Side-chain changes in a minibinder against 2-hydroxychromene-2-carboxylate isomerase

The binder covers a largely helical surface of 2-hydroxychromene-2-carboxylate isomerase from Pseudomonadota. Valines and an alanine form a nonpolar patch there, accompanied by aspartates, a glutamine and neighboring loops. All structures and outcomes here are computed predictions, and none has been tested in the laboratory.

Target sequence: MTKNIQYYFVLNSPWSYFSGARLADIAKDKSTTVDLKPVVLSELFPRTGGQPLKQRSEQRQAYRLIELQRWSRQLGLSIHLEPAFFPVDESLAIRTVFAAIEGEHDALKLVIALGAALWRDNLNLADEQVITAVLVDVQLPVTLIQAAKNHQNYSQLLSDNTNEAISQGVFGVPSFVVGSELFWGQDRLDFLEQALTD

Starting binder, 87 residues: GLTPEQRREVAAGLARWEKEEPIAYAVFRVALLRLRRAPDSPEASRTFEEWLAARPAPKRKYLGRMTPEQRKYLEELYRGRSTSDLQ

The binder meets this surface mainly through helix 2, with further contacts from helices 1 and 4. Each variant is made from, and compared with, the current lead, the best design so far. Residues belong to the binder unless identified as the target's.

1. In helix 2, Val27 rests against target Val136, and Leu33 grazes target Leu123. Do Val27→Trp and Leu33→Val together raise predicted binding? They don't; they lower it sharply. The binder can no longer be placed reliably on the target. Tryptophan may be too bulky for the space that valine fills, but the effects of the two mutations cannot be separated.

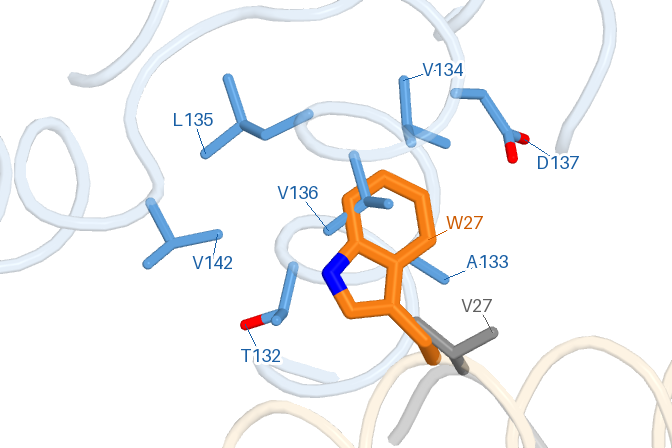
Val27→Trp, with the variant laid onto the earlier pose, shows the old side chain in gray, the new one in orange and target residues, including Ala133 and Val136, in blue. Only one of the repeated predictions is pictured each time, with dashes for its possible hydrogen bonds; a bond that most other predictions lack is treated as absent in the text.

2. Glu21 lies in a loop and has no lasting contact with the target. Would Glu21→Asp be considered an affinity-maturing change? Yes, predicted affinity improves, and this variant becomes the current lead. Asp21 makes no lasting contact either, so its contacts do not explain the gain. Aspartate keeps the charge on a shorter side chain and often suits turns, so it may steady the loop leading into helix 2.

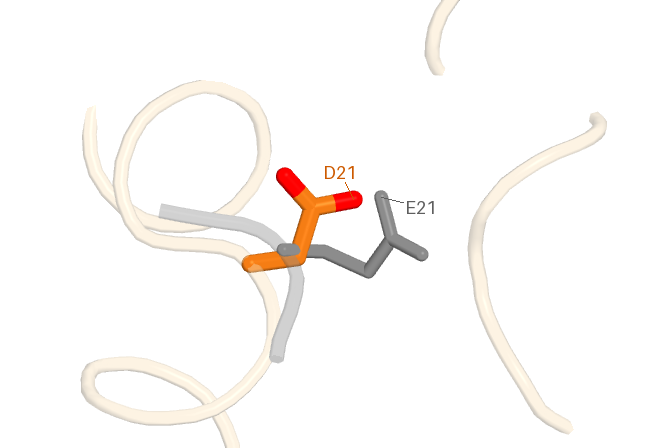
Glu21→Asp is shown with no target residue near enough to draw.

3. In helix 2, Val30 sits against target Val130 and Ala133, while Arg37 lies against target Asn122 and hydrogen-bonds to its backbone. If the budget covers only variants expected to bind better, does Val30→Leu with Arg37→Tyr qualify? It doesn't; predicted binding falls steeply. No dependable bound arrangement emerges. Leucine may crowd a closely fitted nonpolar patch, and tyrosine may give up the backbone bond, though either mutation could be responsible.

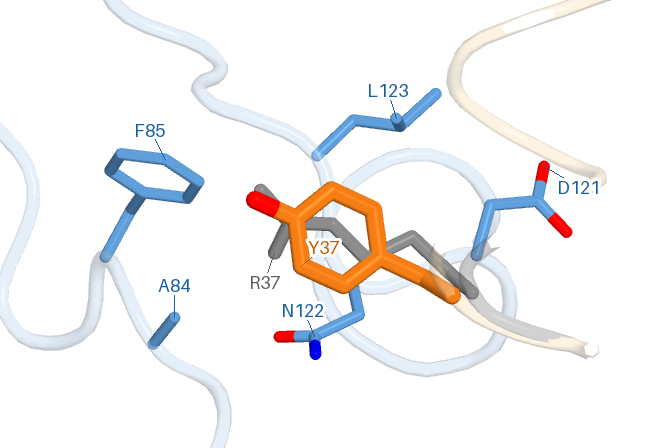
Arg37→Tyr is shown near target Phe85, Asp121 and Asn122.

4. Arg29, in helix 2, forms a salt bridge with target Asp127 and a hydrogen bond to target Gln129, and Arg37 bonds to the backbone of target Asn122. Do Arg29→Ser and Arg37→Tyr raise predicted binding? They don't; they lower it. Ser29 only brushes target Gln129, and Tyr37 leans on target Asn122 without the hydrogen bond. Ile23 gains contact with target Thr132, while Pro58 leaves target Val136. The lost polar bonds are a plausible cause, although each position's share is unknown.

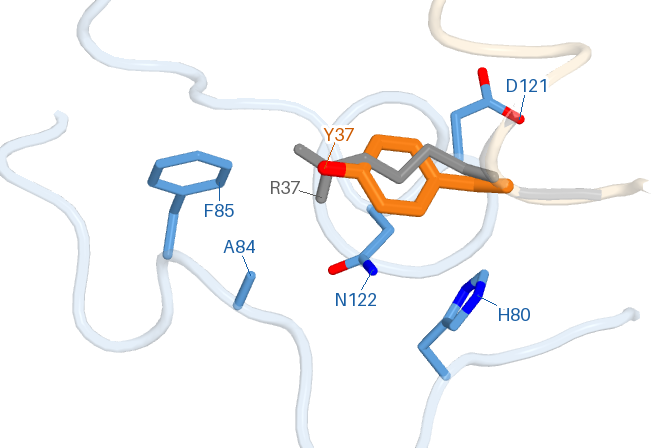
Arg37→Tyr appears beside target His80, Phe85 and Asn122.

5. Asp85, in a loop near the binder's C terminus, has no regular partner on the target. Would Asp85→Leu count as affinity maturation? No, computed affinity stays about flat, and the mutation is set aside. Leu85 finds no partner either, which may be why trading a charge for a nonpolar group matters so little.

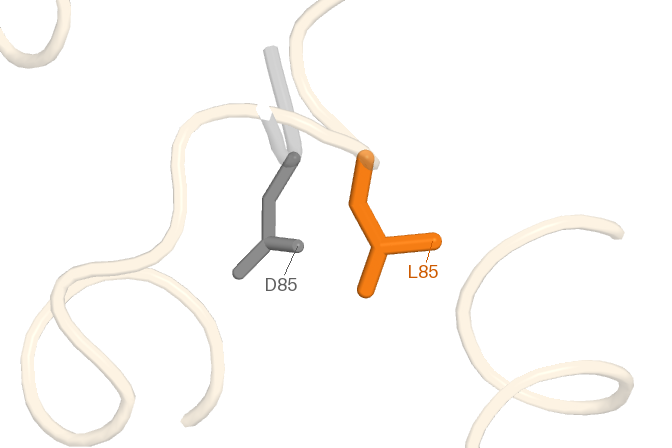
Asp85→Leu is shown with no target residue in drawing range.

6. Glu18, in helix 1, hydrogen-bonds to target Gln129, and Arg37 to the backbone of target Asn122. With funds only for improvements, does Glu18→Asn with Arg37→Thr qualify? It doesn't; predicted binding is essentially unchanged. Asn18 keeps the bond to target Gln129. Thr37 touches target Asp121 and Asn122 and bonds to the backbone of the former. Shorter polar side chains seem able to do comparable work at both positions.

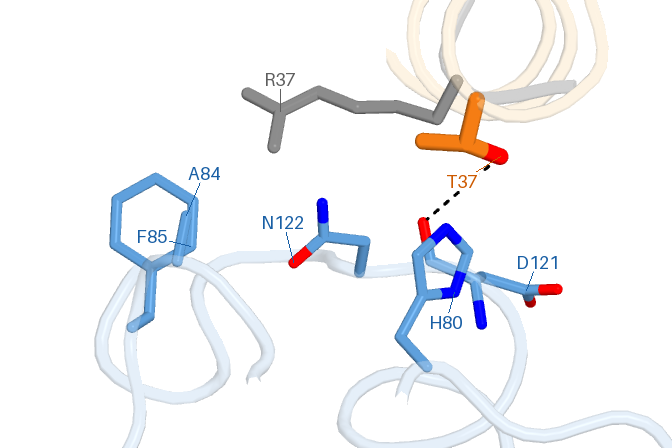
Arg37→Thr appears with target His80, Asp121 and Asn122.

7. Neither Leu74, in helix 5, nor the loop residue Asp85 touches the target consistently. Do Leu74→Ala and Asp85→Leu raise predicted binding? They do, and both join Asp21 in the current lead. Neither new side chain settles on the target, so the contacts offer no explanation. Since Asp85→Leu alone is neutral in variant 5, the gain probably depends on Ala74, by itself or together with Leu85, perhaps through the binder's own packing.

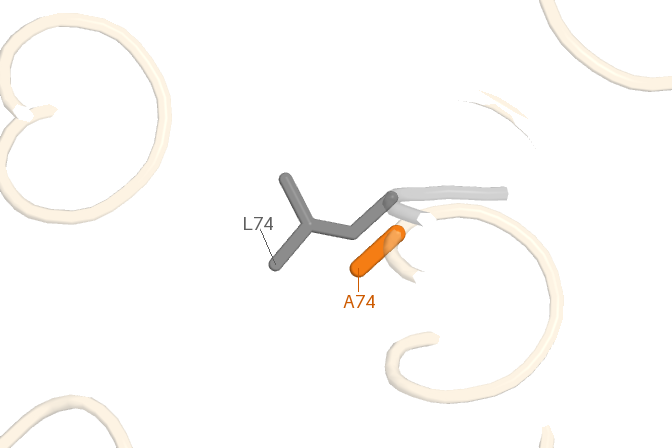
Leu74→Ala is shown with no target residue close enough to include.

8. Arg29 bonds to target Asp127 and Gln129, and its neighbor Val30 fits against target Val130 and Ala133. Would Arg29→Tyr with Val30→Met be an affinity-maturing change? No, it severely erodes predicted affinity. The binder's position becomes too uncertain to assign contacts. Tyrosine has no positive charge to offer the aspartate, and methionine is longer than valine, so lost charge pairing, crowding or both may be at work.

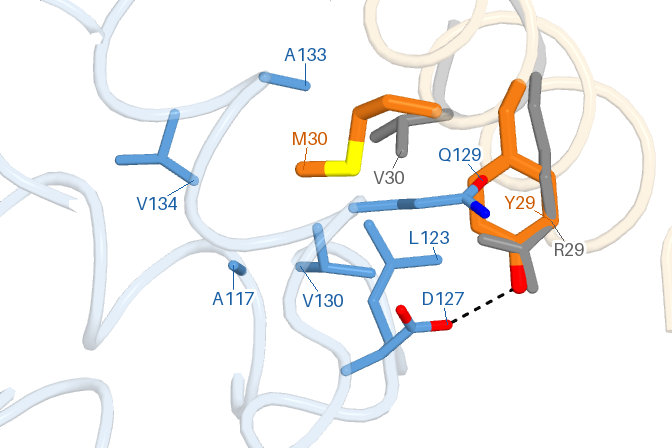
Val30→Met and Arg29→Tyr appear near target Asp127, Gln129, Val130 and Ala133.

9. Glu18 hydrogen-bonds to target Gln129, and Ala26, in helix 2, tucks against target Gln129 and Thr132. Does Glu18→Leu with Ala26→Thr earn a place in a budget reserved for gains? It doesn't; modelled binding drops a long way. Leu18 hardly reaches the glutamine, while Thr26 keeps alanine's partners. Tyr25 loses contact with target Gln129 and Leu33 with target Leu123, although Arg29 now presses on target Gln129 and Arg37 on target Phe85. The branched threonine may nudge helix 2 out of position, but the missing hydrogen bond could also contribute.

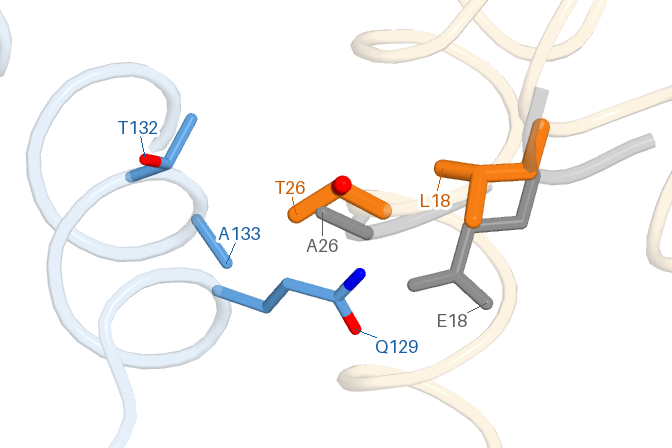
Ala26→Thr and Glu18→Leu are shown with target Gln129, Thr132 and Ala133.

10. Tyr62, in helix 4, covers target Val136, and Glu18 bonds to target Gln129. Do Glu18→Pro and Tyr62→Gln raise computed binding? They don't; they weaken it. Pro18 makes only a glancing contact with target Gln129, while Gln62 still meets the valine. Proline can disturb a helix, and a polar amide is a poorer match for valine than an aromatic ring is, so both mutations are plausible causes.

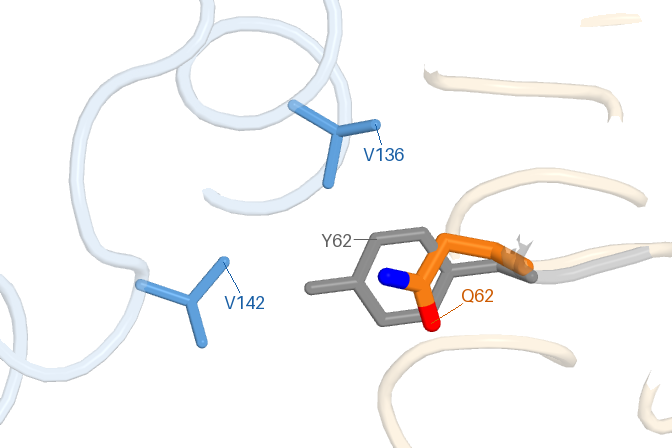
Tyr62→Gln appears beside target Val136 and Val142.

11. Tyr25, in helix 2, lies against target Gln129. Would Tyr25→His be considered affinity-maturing? No, predicted affinity suffers a large loss. This mutation alone leaves the binder without a well-defined position on the target. Histidine's smaller, more polar ring probably cannot supply the packing that tyrosine provides.

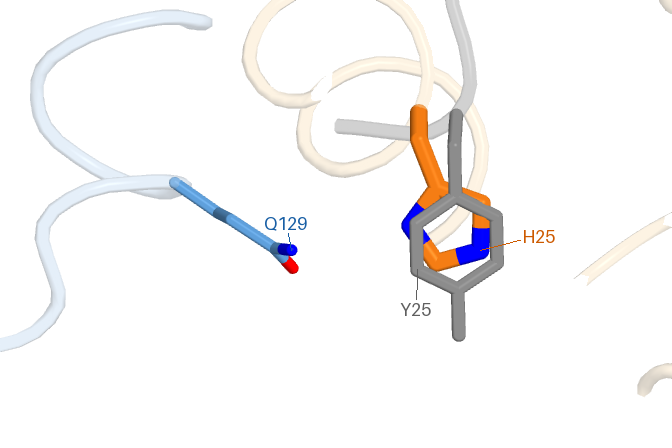
Tyr25→His is shown near target Gln129, with the variant laid onto the earlier pose.

12. The current lead still has Tyr25 against target Gln129. If only stronger predicted binders are worth making, does Tyr25→Phe qualify? It doesn't; predicted binding is about level, and tyrosine stays. Phe25 preserves the contact with the glutamine. Set beside the histidine result, this suggests that the six-membered aromatic ring matters and the hydroxyl is dispensable.

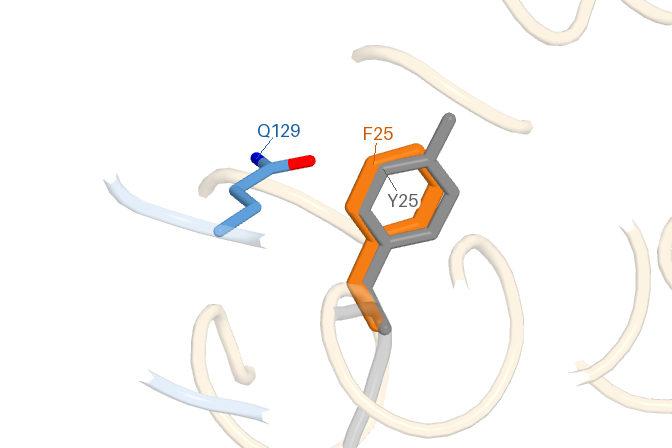
Tyr25→Phe appears next to target Gln129.

13. Tyr62 reaches from helix 4 to target Val136. Does Tyr62→Gly raise predicted binding? It doesn't; it lowers it. Gly62 has no stable target contact, and Pro58 also leaves target Val136. Leu33 loses target Leu123, and Arg37 trades its bond to target Asn122 for a backbone hydrogen bond with target His80 and contact with target Phe85. Ala38 now meets target Asp121. Removing the ring probably uncovers the valine, and glycine's flexibility may let the binder shift.

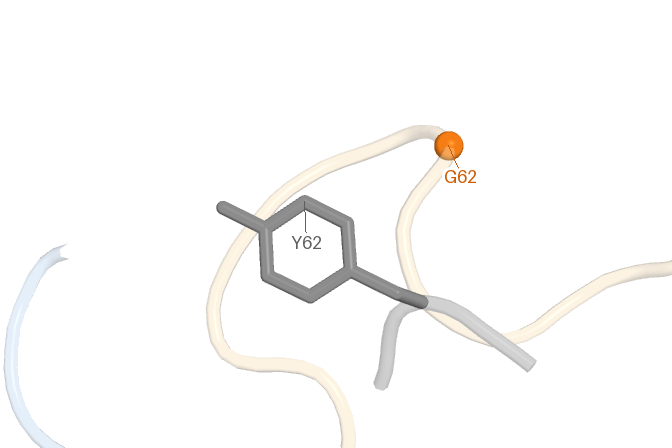
Tyr62→Gly is shown with the old binder laid onto the new pose and no target residue near enough to draw.

14. Tyr25 and Ala26 both meet target Gln129, and Ala26 also touches target Thr132. Would Tyr25→His with Ala26→Asn mature affinity? No, computed affinity is greatly eroded. The complex has no reliable arrangement. Histidine alone produces a large loss in variant 11, so this result says little about asparagine, even though it is bulkier than the alanine it replaces.

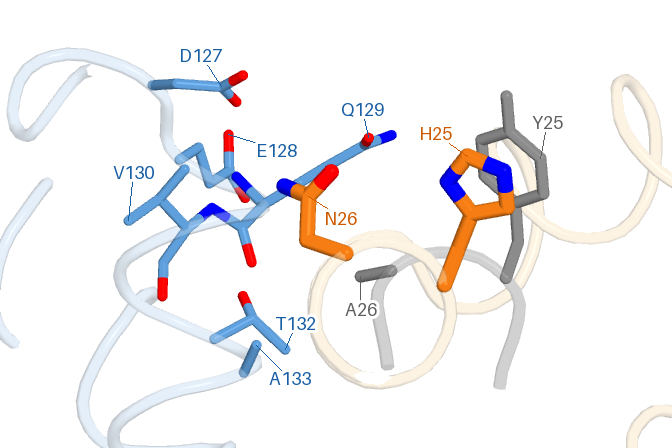
Ala26→Asn and Tyr25→His appear near target Gln129, Thr132 and Ala133, with the variant laid onto the earlier pose.

15. Lys59, in helix 4, forms a salt bridge with target Asp137, and Glu18 bonds to target Gln129. On a budget limited to improvements, does Glu18→Lys with Lys59→Gln qualify? It doesn't; modelled binding holds roughly steady. Lys18 only skims target Gln129, while Gln59 hydrogen-bonds to the aspartate. A neutral donor appears adequate at position 59, and the bond from position 18 appears optional, unless the two effects offset each other. That makes Thr26 the likelier cause of the loss in variant 9.

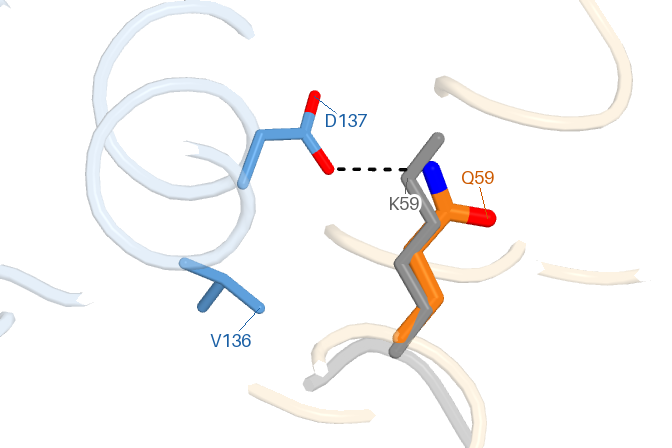
Lys59→Gln is shown with target Val136 and Asp137.

16. Ile23, early in helix 2, contacts target Val142, and Arg29 bonds to target Asp127 and Gln129. Do Ile23→Leu and Arg29→Asn raise predicted binding? They don't; they reduce it drastically. No trustworthy placement remains from which to read contacts. Asparagine lacks arginine's reach and charge, a possible cause that agrees with variants 4 and 8. However, each of these variants carries a second mutation, and leucine's different shape may matter here.

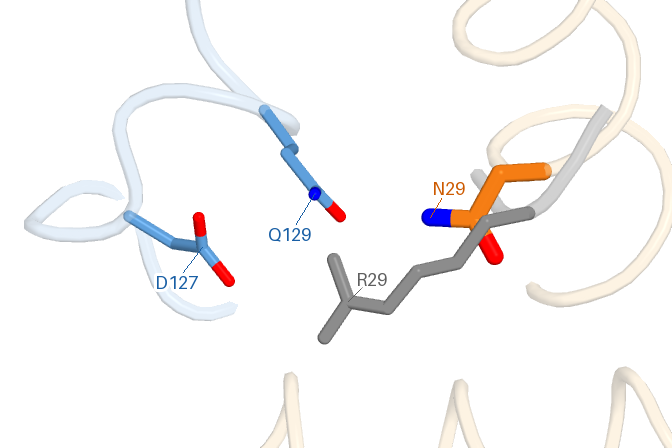
Arg29→Asn appears with target Asp127 and Gln129.

17. Tyr25 rests on target Gln129, and Arg37 bonds to the backbone of target Asn122. Would Tyr25→Val with Arg37→Ala be an affinity-maturing change? No, expected affinity falls heavily. Val25 scarcely reaches the glutamine, and Ala37 only grazes target His80, Asp121 and Asn122. Pro58 leaves target Val136 and Gln139, and Lys59 loses its salt bridge, although Ile23 picks up target Thr132. Shortening side chains at both ends of helix 2 may loosen the whole interface, which fits the apparent need for a ring at position 25 without proving it.

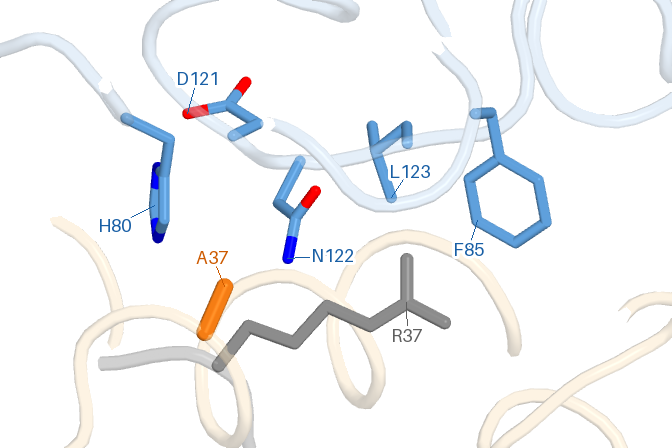
Arg37→Ala is shown near target His80, Asp121 and Asn122.

18. Arg34, in helix 2, lies against target Asp121 and Leu123 and forms salt bridges with target Asp121 and Asp137, but it also sits near the like charge of target Arg120. With money only for gains, does Arg34→Tyr qualify? It doesn't; predicted binding goes down. Tyr34 retains only the packing against target Asp121, and Leu33 loses target Leu123. Val30 gains contact with target Gln129, and Lys59 adds packing against target Asp137. The salt bridges seem to be worth more than any relief from repulsion.

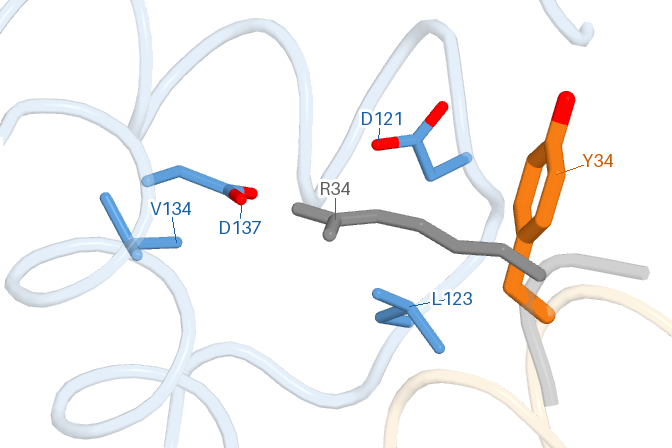
Arg34→Tyr appears among target Asp121, Leu123, Val134 and Asp137.

The best design overall is variant 7, which carries Glu21→Asp, Leu74→Ala and Asp85→Leu. It is predicted to bind far better than the starting design, with a confidently modelled interface, although none of these residues touches the target consistently.

Final binder: GLTPEQRREVAAGLARWEKEDPIAYAVFRVALLRLRRAPDSPEASRTFEEWLAARPAPKRKYLGRMTPEQRKYAEELYRGRSTSLLQ

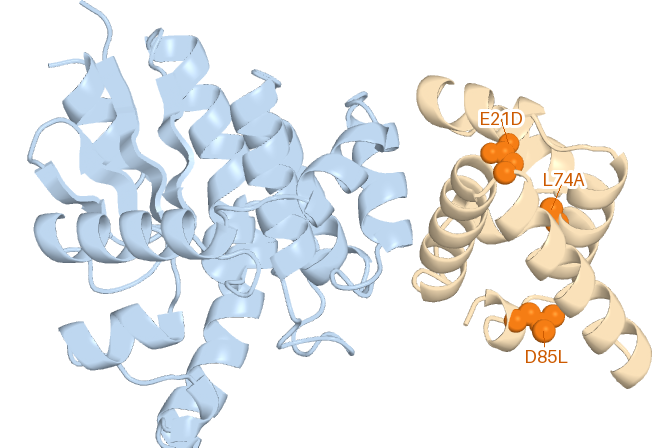
The whole final complex shows the target in pale blue and the binder in pale orange, with side chains that differ from the start as orange spheres.

The predictions favor a binder whose helix 2 lays compact nonpolar side chains on the target: Ile23 on target Val142, Ala26 on target Gln129 and Thr132, Val27 on target Val136, and Val30 on target Val130 and Ala133. Extra bulk at positions 26, 27 and 30 looks best avoided, though that evidence comes entirely from paired mutations.

Around this core, they favor tyrosine or phenylalanine at position 25 against target Gln129, arginine at 34 between target Asp121 and Asp137, and tyrosine at 62 over target Val136. Histidine at 25, tyrosine at 34 and glycine at 62 each lower predicted binding on their own. Arg29, paired with target Asp127, also appears worth keeping, although it is never changed alone. Positions 18, 37 and 59 accept some other polar side chains without a predicted gain. The modelled improvements come from keeping the contacting side chains and changing residues away from direct contact with the target.